Antibody Fv variants against a DUF317 domain-containing protein

The target was a DUF317 domain-containing protein: MDTVPAEAPQPVVGPHTRVTVPVWLAGACDTRPVFDAVDAWEVLDDTPGHVVVEHPDRGVRVAFLPERPGGYRPDAVWEVTAYADPDDERHLWKAVFGAATPPEAVAAFIAAATDPAGAVRHPDELPHRTRR

The starting Fv, numbered sequentially along each chain, was: VH: QVQLVQSGAEVKKPGASVKVSCKASGYTFTSYAMHWVRQAPGQGLEWIGKIIPSAGVTHFNQKFEDRATLTVDRSTSTVYMELSSLRSEDTAVYYCAKSQNHALAYWGQGTTVTVSS VL: DIQMTQSPSSLSASVGDRVTITCRTSGNDYIFLAWYQQKPGKAPKLLIYNVDNLADAVPSRFSGSGSGTDYTLTISSLQPEDFATYYCQHYSRNTVTFGGGTKVEIK

All structures and shifts in binding described here were computed, not measured.

The first variant changed heavy-chain histidine 59 to alanine, and computed binding went down. The histidine had hydrogen-bonded to target Glu42, which alanine's methyl group cannot do. The complex could no longer be modelled reliably, and His59 stayed.

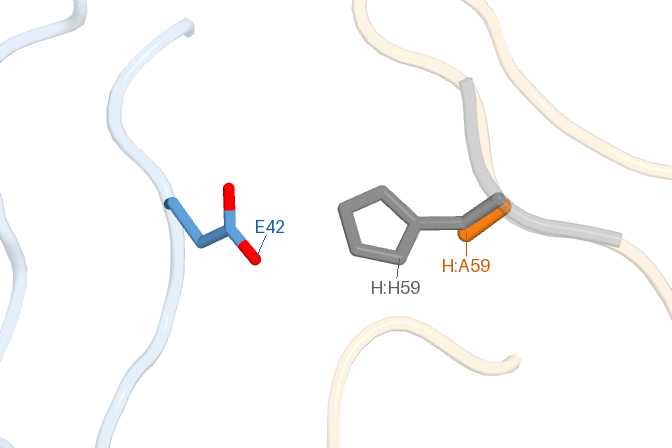
Heavy-chain histidine 59 (gray) to alanine (orange), with target Glu42 in blue. In every panel, a dashed line is a polar contact in that particular model; a bond that most other predictions lack is treated as absent in the text.

Changing light-chain asparagine 94 to methionine ranked lower than the starting design. Asn94 had hydrogen-bonded to target Glu42 and the backbone of Val43, while resting against Val43. Methionine gave no dependable binding geometry, perhaps for lack of the amide.

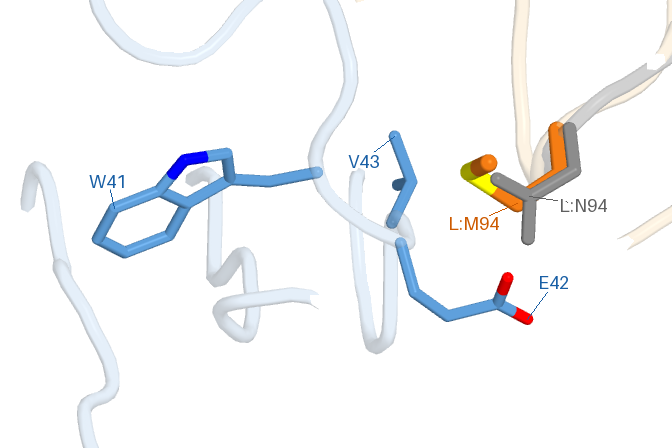
Light-chain asparagine 94 to methionine, overlaid on the earlier pose, with target Trp41, Glu42 and Val43.

Light-chain aspartate 29 to tyrosine was computed to be favorable, giving the best design so far. The aspartate had lain against target Pro48, whereas tyrosine only grazed Asp46 and Pro48, and light-chain Ile31 lost contact with target Phe35. These contacts did not explain the gain, though removing a negative charge near Asp46 may have helped.

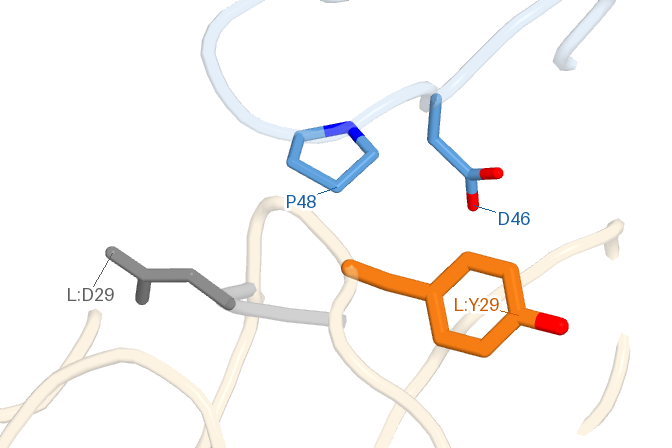
Light-chain aspartate 29 to tyrosine, with target Asp46 and Pro48.

With heavy-chain isoleucine 52 changed to tyrosine, computed binding fell sharply. Ile52 had sat against target Ala40, and the variant could not be placed with confidence. The larger ring probably did not fit there.

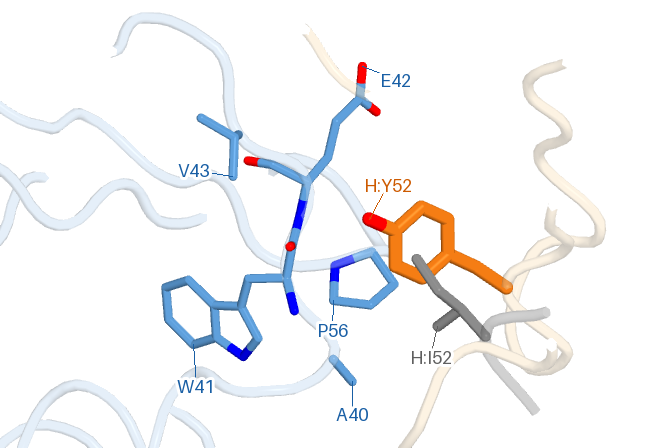
Heavy-chain isoleucine 52 to tyrosine, with target residues including Ala40, Trp41 and Glu42.

Light-chain asparagine 94 to isoleucine ranked far below the best design so far. As with methionine, no trustworthy complex emerged. Both results suggested that a nonpolar side chain could not replace the hydrogen bonds to target Glu42 and Val43.

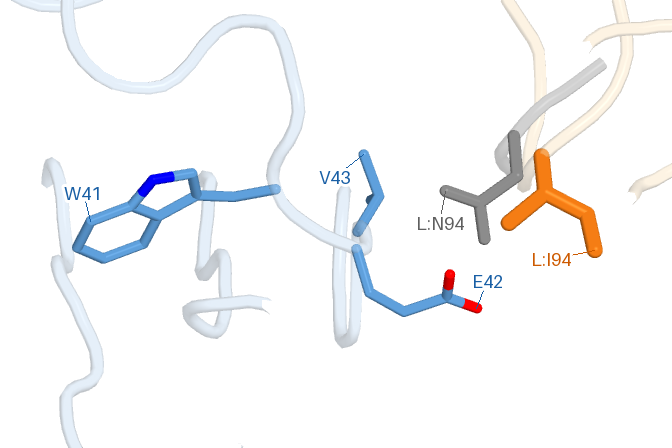
Light-chain asparagine 94 to isoleucine, overlaid on the earlier pose, with target Trp41, Glu42 and Val43.

Heavy-chain serine 54 to asparagine was expected to hurt and was dropped. Serine had only brushed target Pro56, and asparagine pressed against it more fully, so the contacts offered no clear reason for the loss.

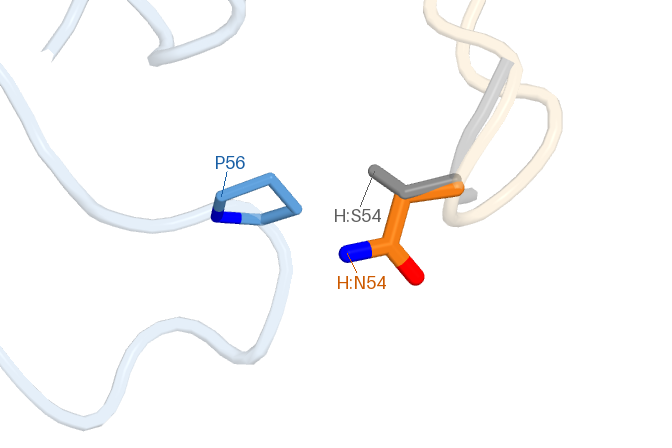
Heavy-chain serine 54 to asparagine, with target Pro56.

Changing light-chain tyrosine 29 to isoleucine left computed binding about level. Isoleucine kept the faint contact with target Pro48 but not Asp46. Light-chain Tyr30 and Ile31 gained contacts with target Thr47 and Phe35, respectively, while heavy-chain His102 lost its packing against target Asp39. Tyr29 stayed, although the tie suggested that losing the aspartate had mattered more than gaining a ring.

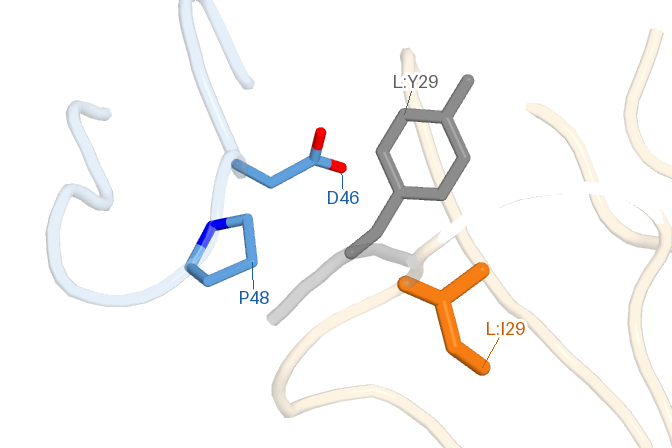
Light-chain tyrosine 29 to isoleucine, with target Asp46 and Pro48.

Heavy-chain histidine 102 to phenylalanine raised computed binding and was carried forward. In CDR-H3, histidine had lain against target Phe35 and Asp39, with a hydrogen bond from its backbone to Asp39. Phenylalanine kept all of this and also reached Val38 and Val43. Its nonpolar ring probably suited this hydrophobic patch between helix and strand better than the polar imidazole.

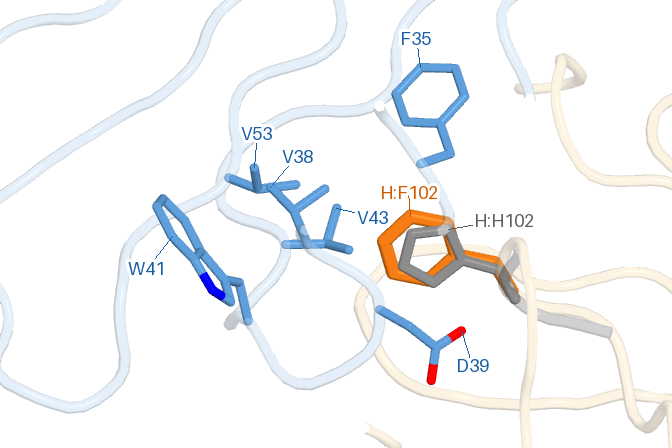
Heavy-chain histidine 102 to phenylalanine, with target residues including Phe35, Val38, Asp39 and Val43.

Light-chain phenylalanine 32 to tyrosine was computed to be unfavorable. Phenylalanine had touched target Phe35 and Val51, but tyrosine held only Phe35. The added hydroxyl may have been poorly accommodated among these nonpolar side chains.

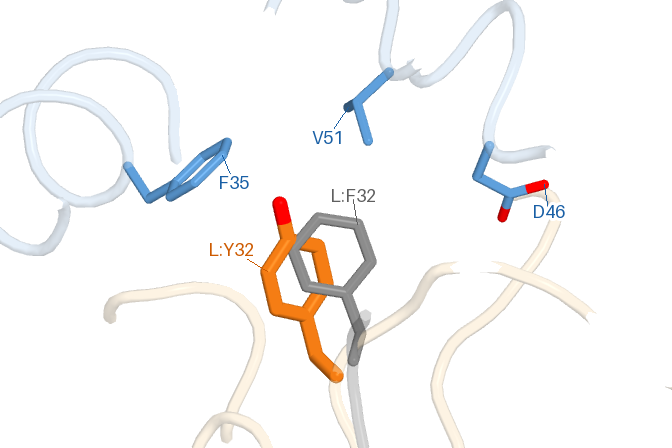
Light-chain phenylalanine 32 to tyrosine, with target Phe35, Asp46 and Val51.

The variant changing light-chain aspartate 56 to glutamate ranked about the same and was not kept. Aspartate had formed a salt bridge with target Arg32, while glutamate made no consistent contact. That bridge apparently contributed little.

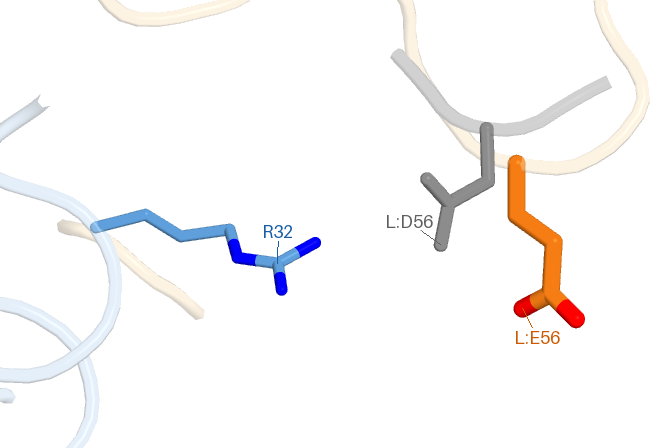
Light-chain aspartate 56 to glutamate, with target Arg32.

Light-chain tyrosine 49 to glutamine, a framework change, was computed to be roughly neutral, so tyrosine stayed. Either side chain lay against target Arg32 and hydrogen-bonded to it. Light-chain Asn53 and Leu54 gained contacts with Arg32, while target Asp36 lost hydrogen bonds with heavy-chain Tyr32 and Gln100 and bonded instead to the backbone of heavy-chain Asn101. These shifts may have cancelled out.

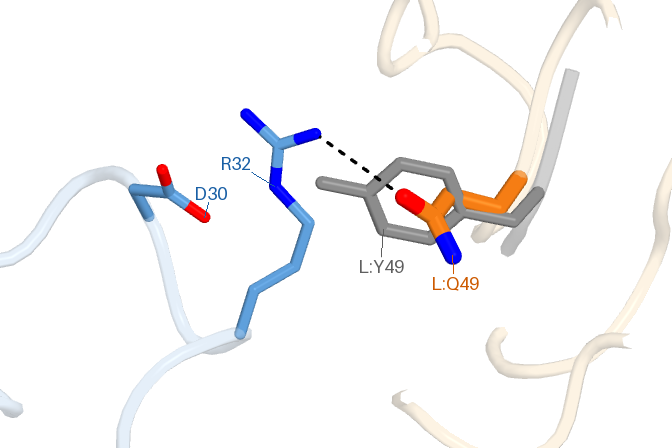
Light-chain tyrosine 49 to glutamine, with target Asp30 and Arg32.

Light-chain phenylalanine 32 to tryptophan was expected to help and became part of the best design so far. Tryptophan kept target Phe35 and Val51 and added Val43, and light-chain Asn53 came against target Arg32. Unlike tyrosine's hydroxyl, the broader indole added mostly nonpolar surface, which probably covered the hydrophobic patch more fully.

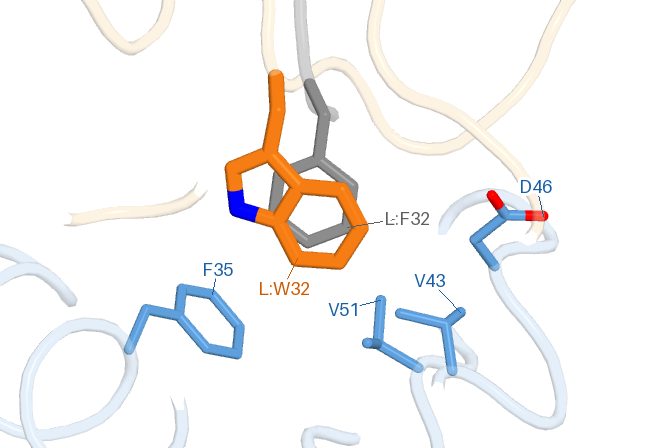
Light-chain phenylalanine 32 to tryptophan, with target Phe35, Val43, Asp46 and Val51.

When light-chain tyrosine 30 was changed to isoleucine, computed binding went down. By then Tyr30 was nestled against target Phe35, Asp46, Val51 and Phe64, with a backbone-to-backbone hydrogen bond to Asp46. Isoleucine held none of these steadily. New contacts from light-chain Tyr29 to target Thr47 and Pro48, and from light-chain Ile31 to Asp46, apparently did not compensate.

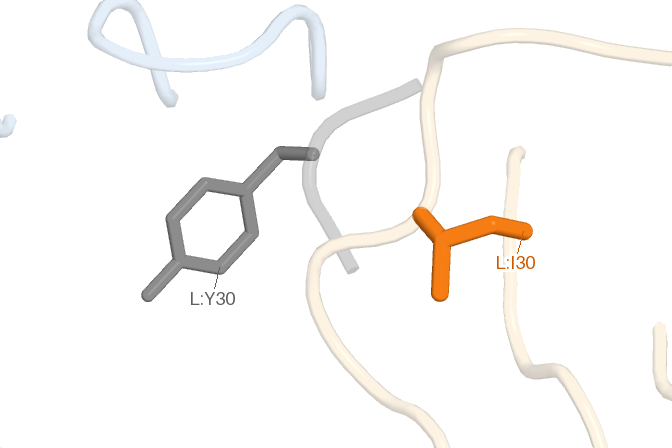
Light-chain tyrosine 30 to isoleucine, with the earlier binder overlaid on the new pose and no target residue near enough to draw.

Heavy-chain phenylalanine 102 to leucine ranked lower. The backbone hydrogen bond to target Asp39 survived, but the packing against Phe35, Val38, Asp39 and Val43 disappeared. Leucine, though hydrophobic, was probably too small to span the patch, and Phe102 remained.

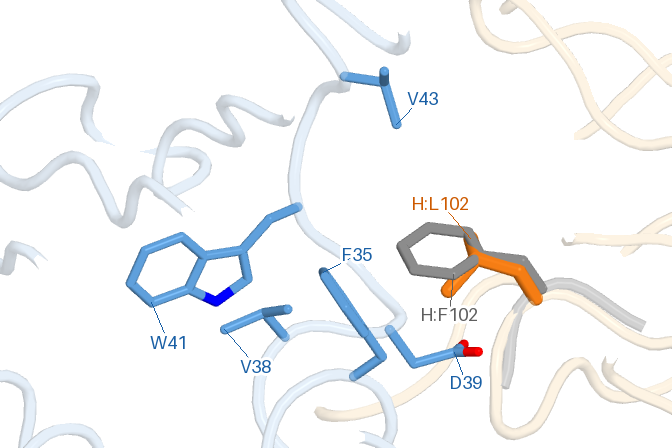
Heavy-chain phenylalanine 102 to leucine, with target Phe35, Val38, Asp39, Trp41 and Val43.

One variant combined heavy-chain alanine 55 to lysine, heavy-chain valine 57 to isoleucine and light-chain tyrosine 49 to asparagine. Computed binding went up, and all three were kept. Where alanine had skimmed target Pro56, lysine lay along Pro56 and Asp57 and formed a salt bridge with Asp57. Heavy-chain position 57 traded a glancing contact with target Glu42 for packing against Pro56. Asn49 lost tyrosine's hydrogen bond and most of its contact with target Arg32, but light-chain Asn50 now touched that arginine and light-chain Asn53 hydrogen-bonded to it. Light-chain Tyr30 also gained a hydrogen bond to target Thr31. The new charge pair was a plausible contributor, but no change was tested alone.

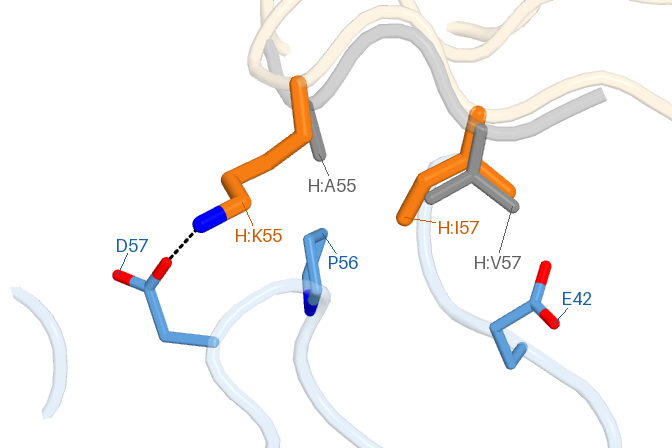
Heavy-chain alanine 55 to lysine and valine 57 to isoleucine, with target Glu42, Pro56 and Asp57.

Heavy-chain glutamine 100 to tryptophan made little difference to computed binding and was not adopted. Tryptophan kept the backbone hydrogen bond to target Asp39 and added packing against Arg32. That gain may have been offset nearby: heavy-chain Phe102 lost target Val38, heavy-chain Asn101 shifted its packing from target Asp36 to Phe35, and a hydrogen bond to Arg32 passed from light-chain Asn53 to Asn49.

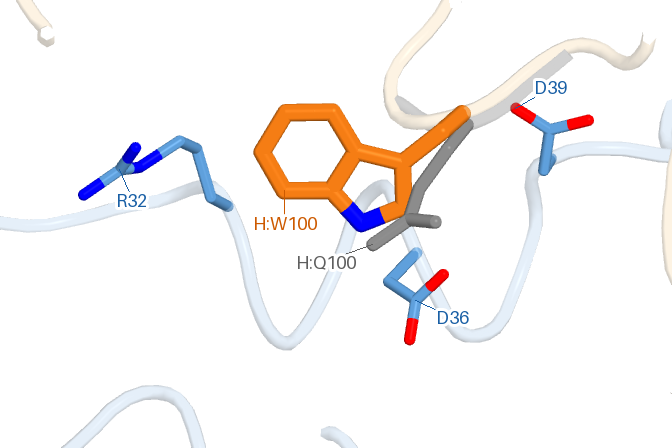
Heavy-chain glutamine 100 to tryptophan, with target Arg32, Asp36 and Asp39.

The best design overall carried heavy-chain Lys55, Ile57 and Phe102 with light-chain Tyr29, Trp32 and Asn49. It ranked far higher than the start, and its interface was predicted with confidence. Its sequence was: VH: QVQLVQSGAEVKKPGASVKVSCKASGYTFTSYAMHWVRQAPGQGLEWIGKIIPSKGITHFNQKFEDRATLTVDRSTSTVYMELSSLRSEDTAVYYCAKSQNFALAYWGQGTTVTVSS VL: DIQMTQSPSSLSASVGDRVTITCRTSGNYYIWLAWYQQKPGKAPKLLINNVDNLADAVPSRFSGSGSGTDYTLTISSLQPEDFATYYCQHYSRNTVTFGGGTKVEIK

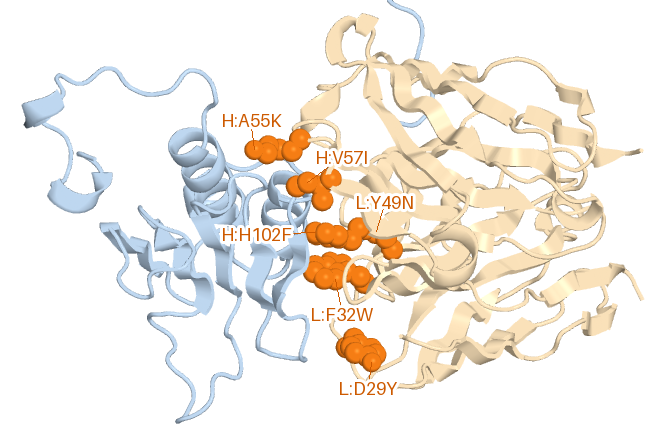
The whole final complex, with the target pale blue, the binder pale orange and the changed side chains as orange spheres.

The predictions favored aromatic side chains over the target's hydrophobic patch around Phe35, Val43 and Val51: phenylalanine at heavy-chain 102, tryptophan at light-chain 32 and tyrosine at light-chain 30. Beside it, they favored hydrogen-bonding side chains, heavy-chain His59 and light-chain Asn94, along target Glu42 and Val43, and heavy-chain Ile52 against target Ala40. Hydrogen bonds from CDR-H3 to target Asp39 and from CDR-L3 to target Asp46 were present in both the starting and final designs. An uncharged residue was preferred at light-chain 29, while heavy-chain Lys55 facing target Asp57 was favored only as part of a combination. Single changes around target Arg32 mattered little. The choices predicted to hurt were nonpolar replacements at heavy-chain 59 or light-chain 94, aliphatic ones at heavy-chain 102 or light-chain 30, tyrosine at heavy-chain 52 or light-chain 32, and asparagine at heavy-chain 54.